A helical minibinder against an ArsR family regulator

The binder covered a largely helical surface of a bacterial ArsR family transcriptional regulator. Helices near the start of the target chain joined helices near its end to present a stretch of aliphatic and aromatic side chains, interspersed with charged ones.

Target sequence: MNQVTALDSKLDALADPTRRAIVELLVQQPHRASDLADATGVTRSRMSKHLRILLDAGIARDERPAHDARSRVFHLQPDAMNDMRRWLEQLQQQWDAQLQSFKEHVERQAE

Starting binder, 79 residues: SLSEMLKELFLQAIPIAKQYPEIVKEYGKSFKKILKIAAKEDEERREFLRKEYERMKKVGYPEEVIKLFEEVLEEVESE

Structure prediction before any mutation:
């Protein structure tokens, strides 16, 4: 279960309404931290903390132009939401298989 | 959009939780988080949860599934 821990980390990151607003902006296009702070109405310091959480959870990534670190541009990580959907799908498939095997075992014993 | 993506997770998670009580027993924390995030600021999704909860109580779904939905509704409706 490292996948369950990674899922929980993403869900914890998305629990905050400011972080959800950040992600919605990143779905539309990449942004600098200052643009995100302005759009969400939070301080630059608080935005830096939000972005660190999104980076650590694998929901966002950053990129730096070679000439200026202040030009950090944040992008949505393209697979973050798909990973969560695939996890749910895998759980459903695993449990379907377990329930079917159990039913067949019980039915044979009740011949 | 994020709203579309959350809607997809929401609609996927609900039938899994309803059909597989053992998943709710083991992963209920994660399922609560998904349902809460998707429904917290979306009244249409809160109403959908409310209707599903009432239907499941009438039908007599397993208690752990009923309790999951009840706990989510308490958090997203109490705001």

The binder met this surface with its first two helices. Each variant was made from the best design so far, the incumbent, and compared with it. All structures and verdicts on binding came from computation, and none was checked by experiment.

The first variant, F31L, was predicted to be deleterious. Phe31, in the binder's second helix, had rested against the target's Trp87, Leu88 and Leu91, and with leucine no reliable binding arrangement emerged. The smaller side chain presumably could not replace the broad face of the ring.

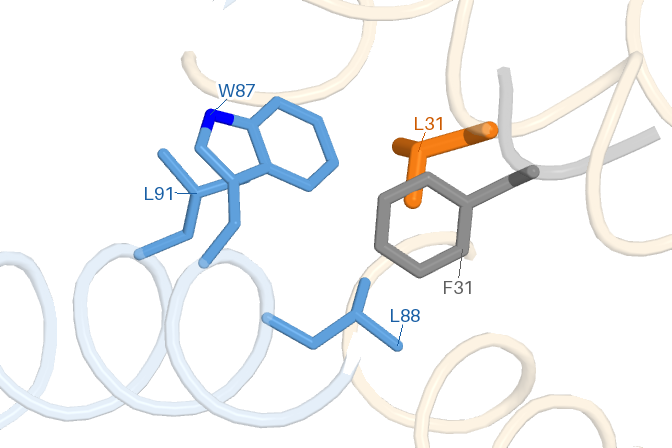
F31L beside the target's Trp87, Leu88 and Leu91, with the old side chain gray, the new one orange and target residues blue. In every panel, a dashed line is a polar contact in that particular model; the description keeps to bonds found in a majority of the models.

With Q12K, predicted affinity rose. Gln12, in the binder's first helix, had hydrogen-bonded to the backbone of the target's Arg85 and touched Leu88. Lysine gave up that bond but lay against both Leu88 and Glu89, where its long stem and positive tip may have suited a hydrophobic residue next to an acidic one. This variant became the incumbent.

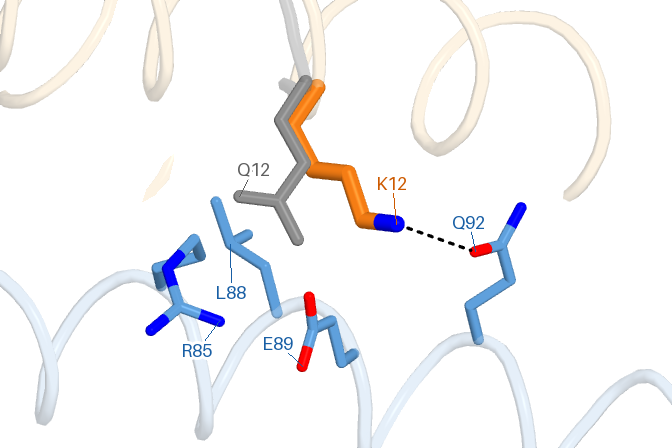
Q12K with the target's Arg85, Leu88, Glu89 and Gln92.

L49I was computed to be unfavorable. Leu49 sat in the binder's third helix and had no persistent contact with the target, yet the variant could not be placed with confidence. The contacts offered no explanation, although a β-branched side chain might have disturbed the binder's own helical packing.

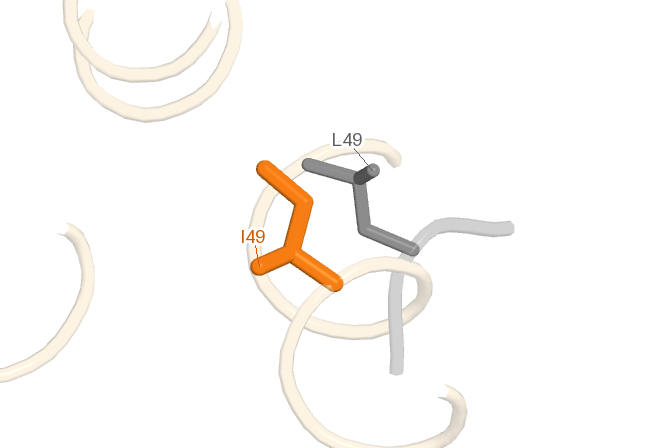
L49I, with no target residue near enough to be drawn.

Together, M5R and S30K were predicted to diminish binding sharply. The binder's Met5, in the first helix, had touched the target's Met81, while Ser30, in the second, had hydrogen-bonded to Asp8. No dependable complex formed in the model. Either new positive charge could have been awkward near hydrophobic surface, but their effects could not be separated.

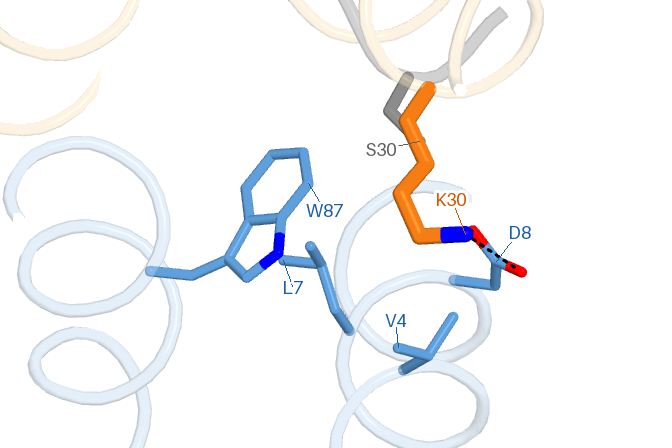
S30K with the target's Val4, Leu7, Asp8 and Trp87.

Y27F was expected to reduce affinity. Phenylalanine at this second-helix position met the same target residues as tyrosine, namely Val4, Trp87 and Leu91. The hydroxyl therefore seemed to contribute something that the contacts did not reveal.

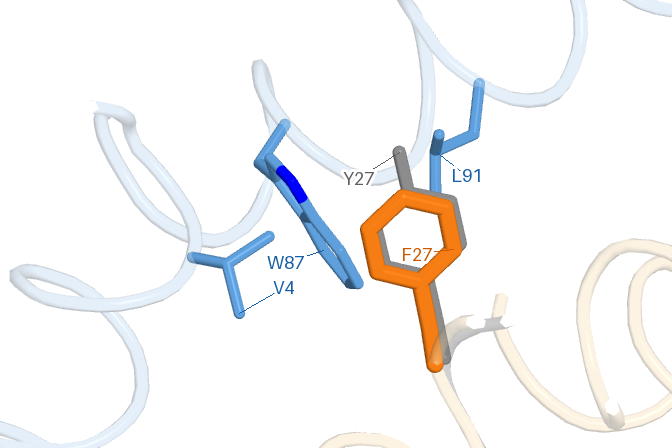
Y27F among the target's Val4, Trp87 and Leu91.

Predicted affinity fell steeply with S1E. The binder's amino-terminal serine had only grazed the target's Glu24 and Val27, but glutamate left the binding mode uncertain. Repulsion from Glu24 was a plausible cause, though so marginal a contact made this a tentative reading.

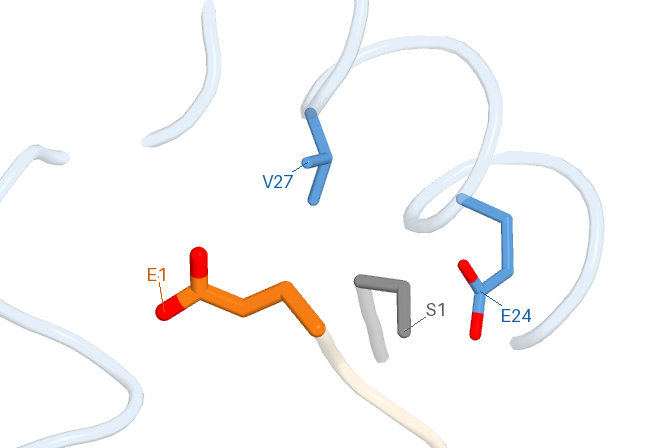
S1E near the target's Glu24 and Val27.

The pair L2A and I23E was computed to be highly unfavorable. Leu2, at the start of the binder's first helix, had nestled among the target's Arg20, Val23, Glu24 and Met81, with a backbone hydrogen bond to Glu24. Ile23, in the second helix, had covered the target's Leu91 and Trp95. One edit removed hydrophobic bulk and the other brought a charge to nonpolar surface, so either might have explained why no credible complex remained.

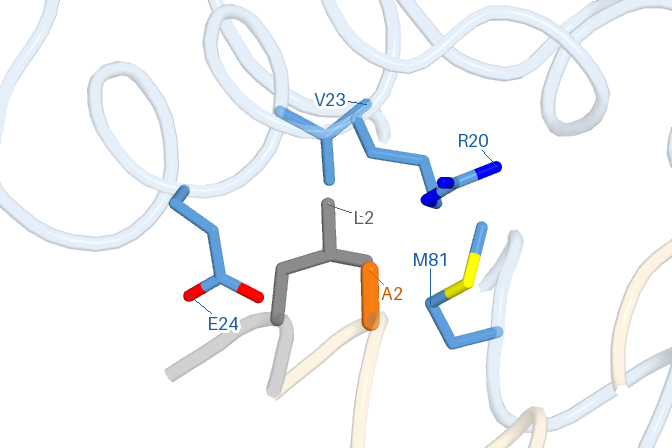
L2A with the target's Arg20, Val23, Glu24 and Met81.

Combining E22Y with F31L was predicted to be strongly deleterious, and no trustworthy arrangement was found. In the incumbent's second helix, Glu22 lay against the target's Trp95, and Phe31 against Trp87 and Leu88. Tyrosine evidently did not rescue F31L. The predicted loss exceeded that for F31L alone, but the background now included Lys12, so the difference could not be assigned cleanly to E22Y.

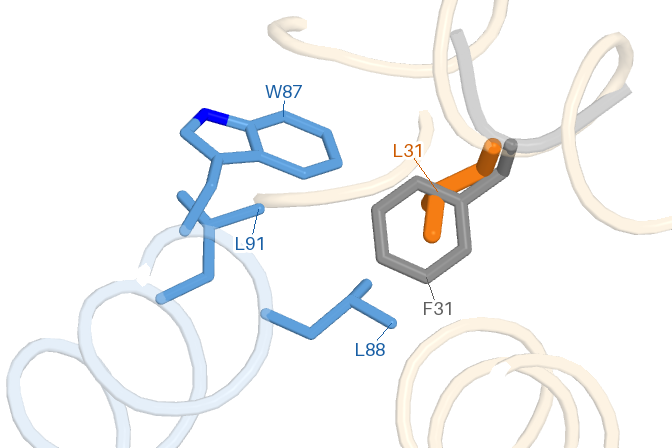
F31L with the target's Trp87, Leu88 and Leu91.

Y20F was expected to reduce affinity greatly. Tyr20, in the loop between the binder's first two helices, had leaned on the target's Trp95 and Leu99 and hydrogen-bonded to Asp96. Phenylalanine kept the ring but lacked the hydroxyl, and the model no longer settled on a convincing complex. The bond to Asp96 probably helped to fix this end of the interface.

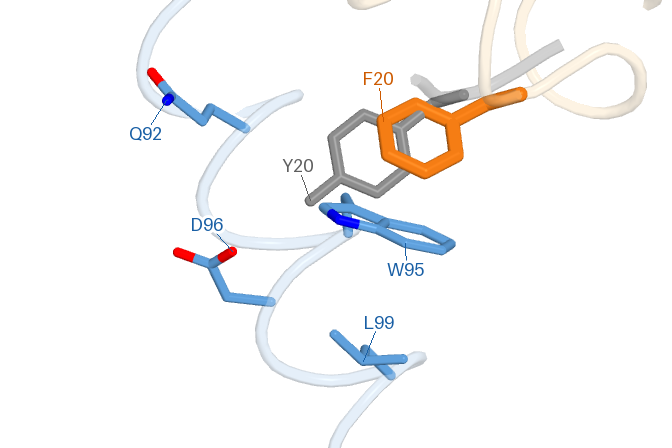
Y20F with the target's Gln92, Trp95, Asp96 and Leu99.

S30L and I34L, both in the second helix, were together predicted to boost binding substantially. Where Ser30 had hydrogen-bonded to the target's Asp8, Leu30 spread across Leu7, Asp8, Leu11 and Trp87. Position 34 kept its contact with the target's Leu11 and exchanged Leu88 for Met84. Elsewhere, the binder's Phe31 regained the target's Leu91, while Leu2 lost Met81 and Tyr20 lost Leu99. Fuller burial of hydrophobic surface likely outweighed the lost hydrogen bond, although neither edit was tested alone. Both were carried forward in the new incumbent.

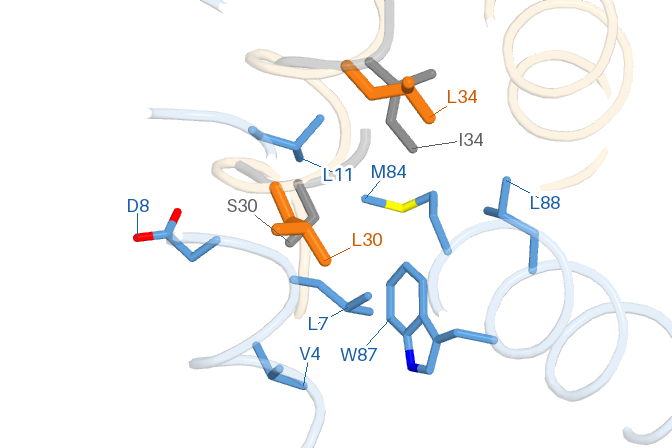
S30L and I34L with the target's Val4, Leu7, Asp8, Leu11, Met84, Trp87 and Leu88.

When S1T was paired with K33R, predicted affinity dropped markedly. Threonine, like serine, merely brushed the target's Glu24 and Val27. In the second helix, Arg33 preserved the salt bridges of Lys33 to the target's Asp8 and Asp12 and its contact with Leu11, and added packing against Asp8. The binder's Tyr20 even recovered the target's Leu99. These contacts did not account for the result, and neither edit could be singled out.

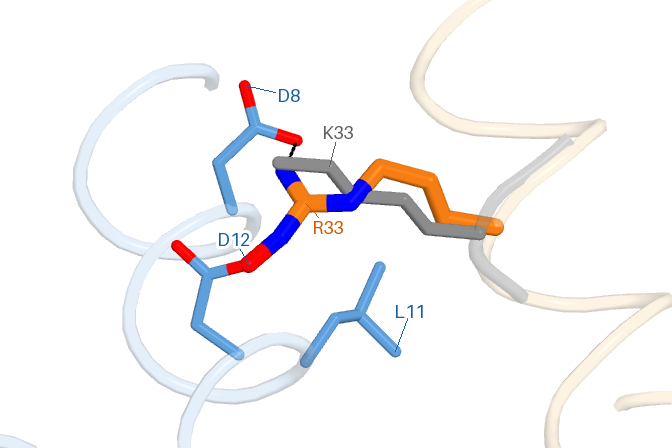
K33R with the target's Asp8, Leu11 and Asp12.

L34W was computed to be very unfavorable. The binder's Leu34 had fitted between the target's Leu11 and Met84, whereas tryptophan yielded no well-defined complex. The site had accommodated both isoleucine and leucine, and the indole ring was probably too large for it.

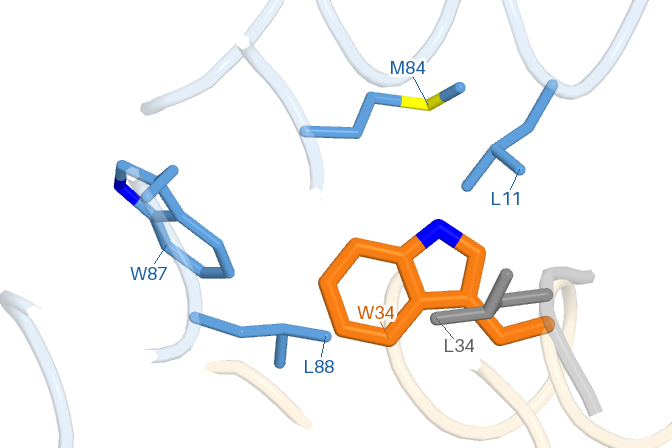
L34W with the target's Leu11, Met84, Trp87 and Leu88.

L9D was predicted to be beneficial. Leu9, in the first helix, had lain against the target's Met84 and Arg85. Aspartate retained Met84, reached Leu88 and hydrogen-bonded to the backbone of Arg85. The binder's Leu2, Met5 and Leu6 also gained contacts with the target's Leu14, Leu76 and Met81, respectively, while Ala13 lost Leu88. The shorter side chain may have let the helix settle differently, with the positive charge of Arg85 making an acid tolerable. This variant became the incumbent.

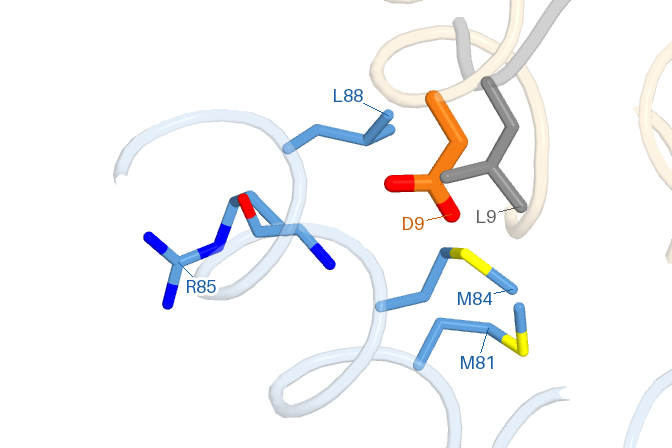
L9D with the target's Met81, Met84, Arg85 and Leu88.

E41H was predicted to diminish binding severely, and the variant had no reliable placement. Glu41, in the loop after the binder's second helix, had formed a salt bridge with the target's Arg20 in the starting design but scarcely reached it in the incumbent. Histidine may have removed a longer-range attraction, since the direct contact seemed too slight to explain the loss.

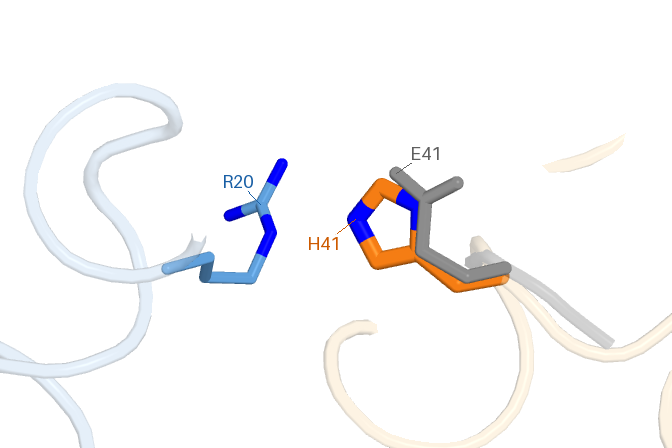
E41H near the target's Arg20, with the variant laid onto the earlier design's pose.

For M5A, predicted affinity fell a long way. The binder's Met5 had spanned the target's Leu76, in a strand, and Met81. Alanine made no lasting contact, and the neighboring Leu6 lost Met81 too. A long nonpolar side chain apparently held this part of the first helix against the target, a reading consistent with the earlier variant that carried arginine here.

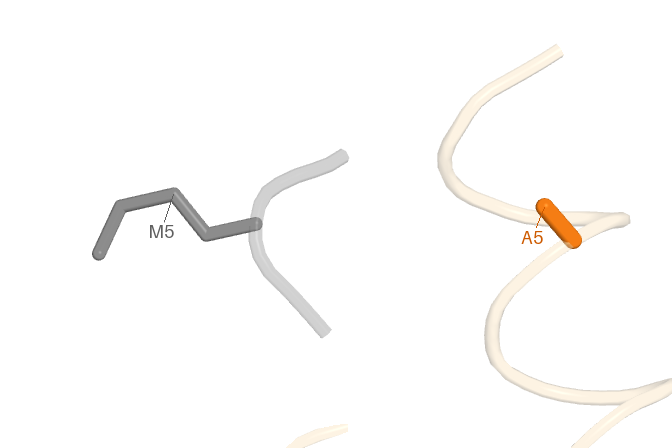
M5A, with the old binder laid onto the new pose and no target residue near enough to be drawn.

Y27D was predicted to be strongly deleterious. Of the binder tyrosine's target partners, Val4, Trp87 and Leu91, aspartate retained only Trp87. A short, charged side chain presumably left this hydrophobic patch poorly covered. Phenylalanine, which kept the ring, had carried a smaller predicted cost.

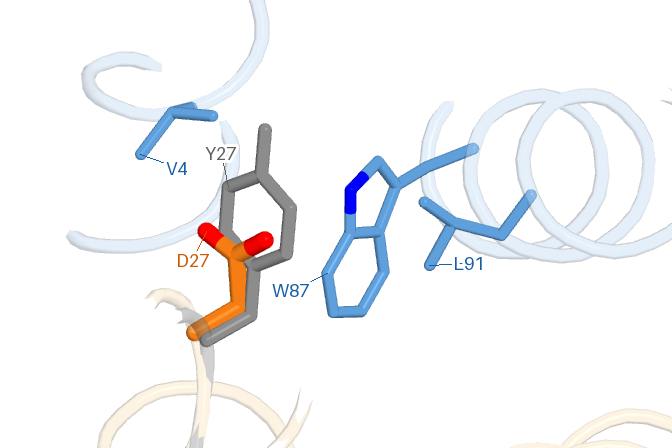
Y27D with the target's Val4, Trp87 and Leu91.

The best design overall carried L9D, Q12K, S30L and I34L. Its interface was modelled with confidence, and it was predicted to bind far better than the starting design.

Final binder: SLSEMLKEDFLKAIPIAKQYPEIVKEYGKLFKKLLKIAAKEDEERREFLRKEYERMKKVGYPEEVIKLFEEVLEEVESE

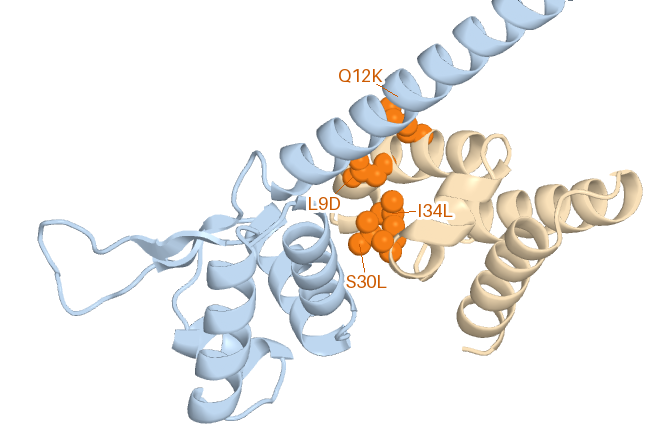
The whole final complex, with the target pale blue, the binder pale orange and the side chains that differ from the start as orange spheres.

The predictions favored a binder whose second helix covered the target's Val4, Leu7, Leu11, Trp87, Leu88 and Leu91 with well-fitted hydrophobic side chains. That meant tyrosine at position 27, phenylalanine at 31, and leucines at 30 and 34, supported as a pair. The binder's Ile23 and Ile37 extended this cover, though neither was tested alone. In the first helix, the predictions favored methionine at 5 against the target's Leu76 and Met81, with Leu2 and Leu6 packed nearby.

Polar groups were favored at particular sites: tyrosine at binder position 20 for the target's Asp96, aspartate at 9 by Arg85, and lysine at 12 by Glu89. The best design also kept Lys33 opposite the target's Asp8 and Asp12, and Glu41 near Arg20. The predictions argued against shrinking positions 5, 27 or 31, putting tryptophan at 34, removing either interface tyrosine's hydroxyl, or placing an acid at 1 or 27. Even residues with little or no target contact, such as the binder's Ser1, Glu41 and Leu49, were best left unchanged in the variants modelled.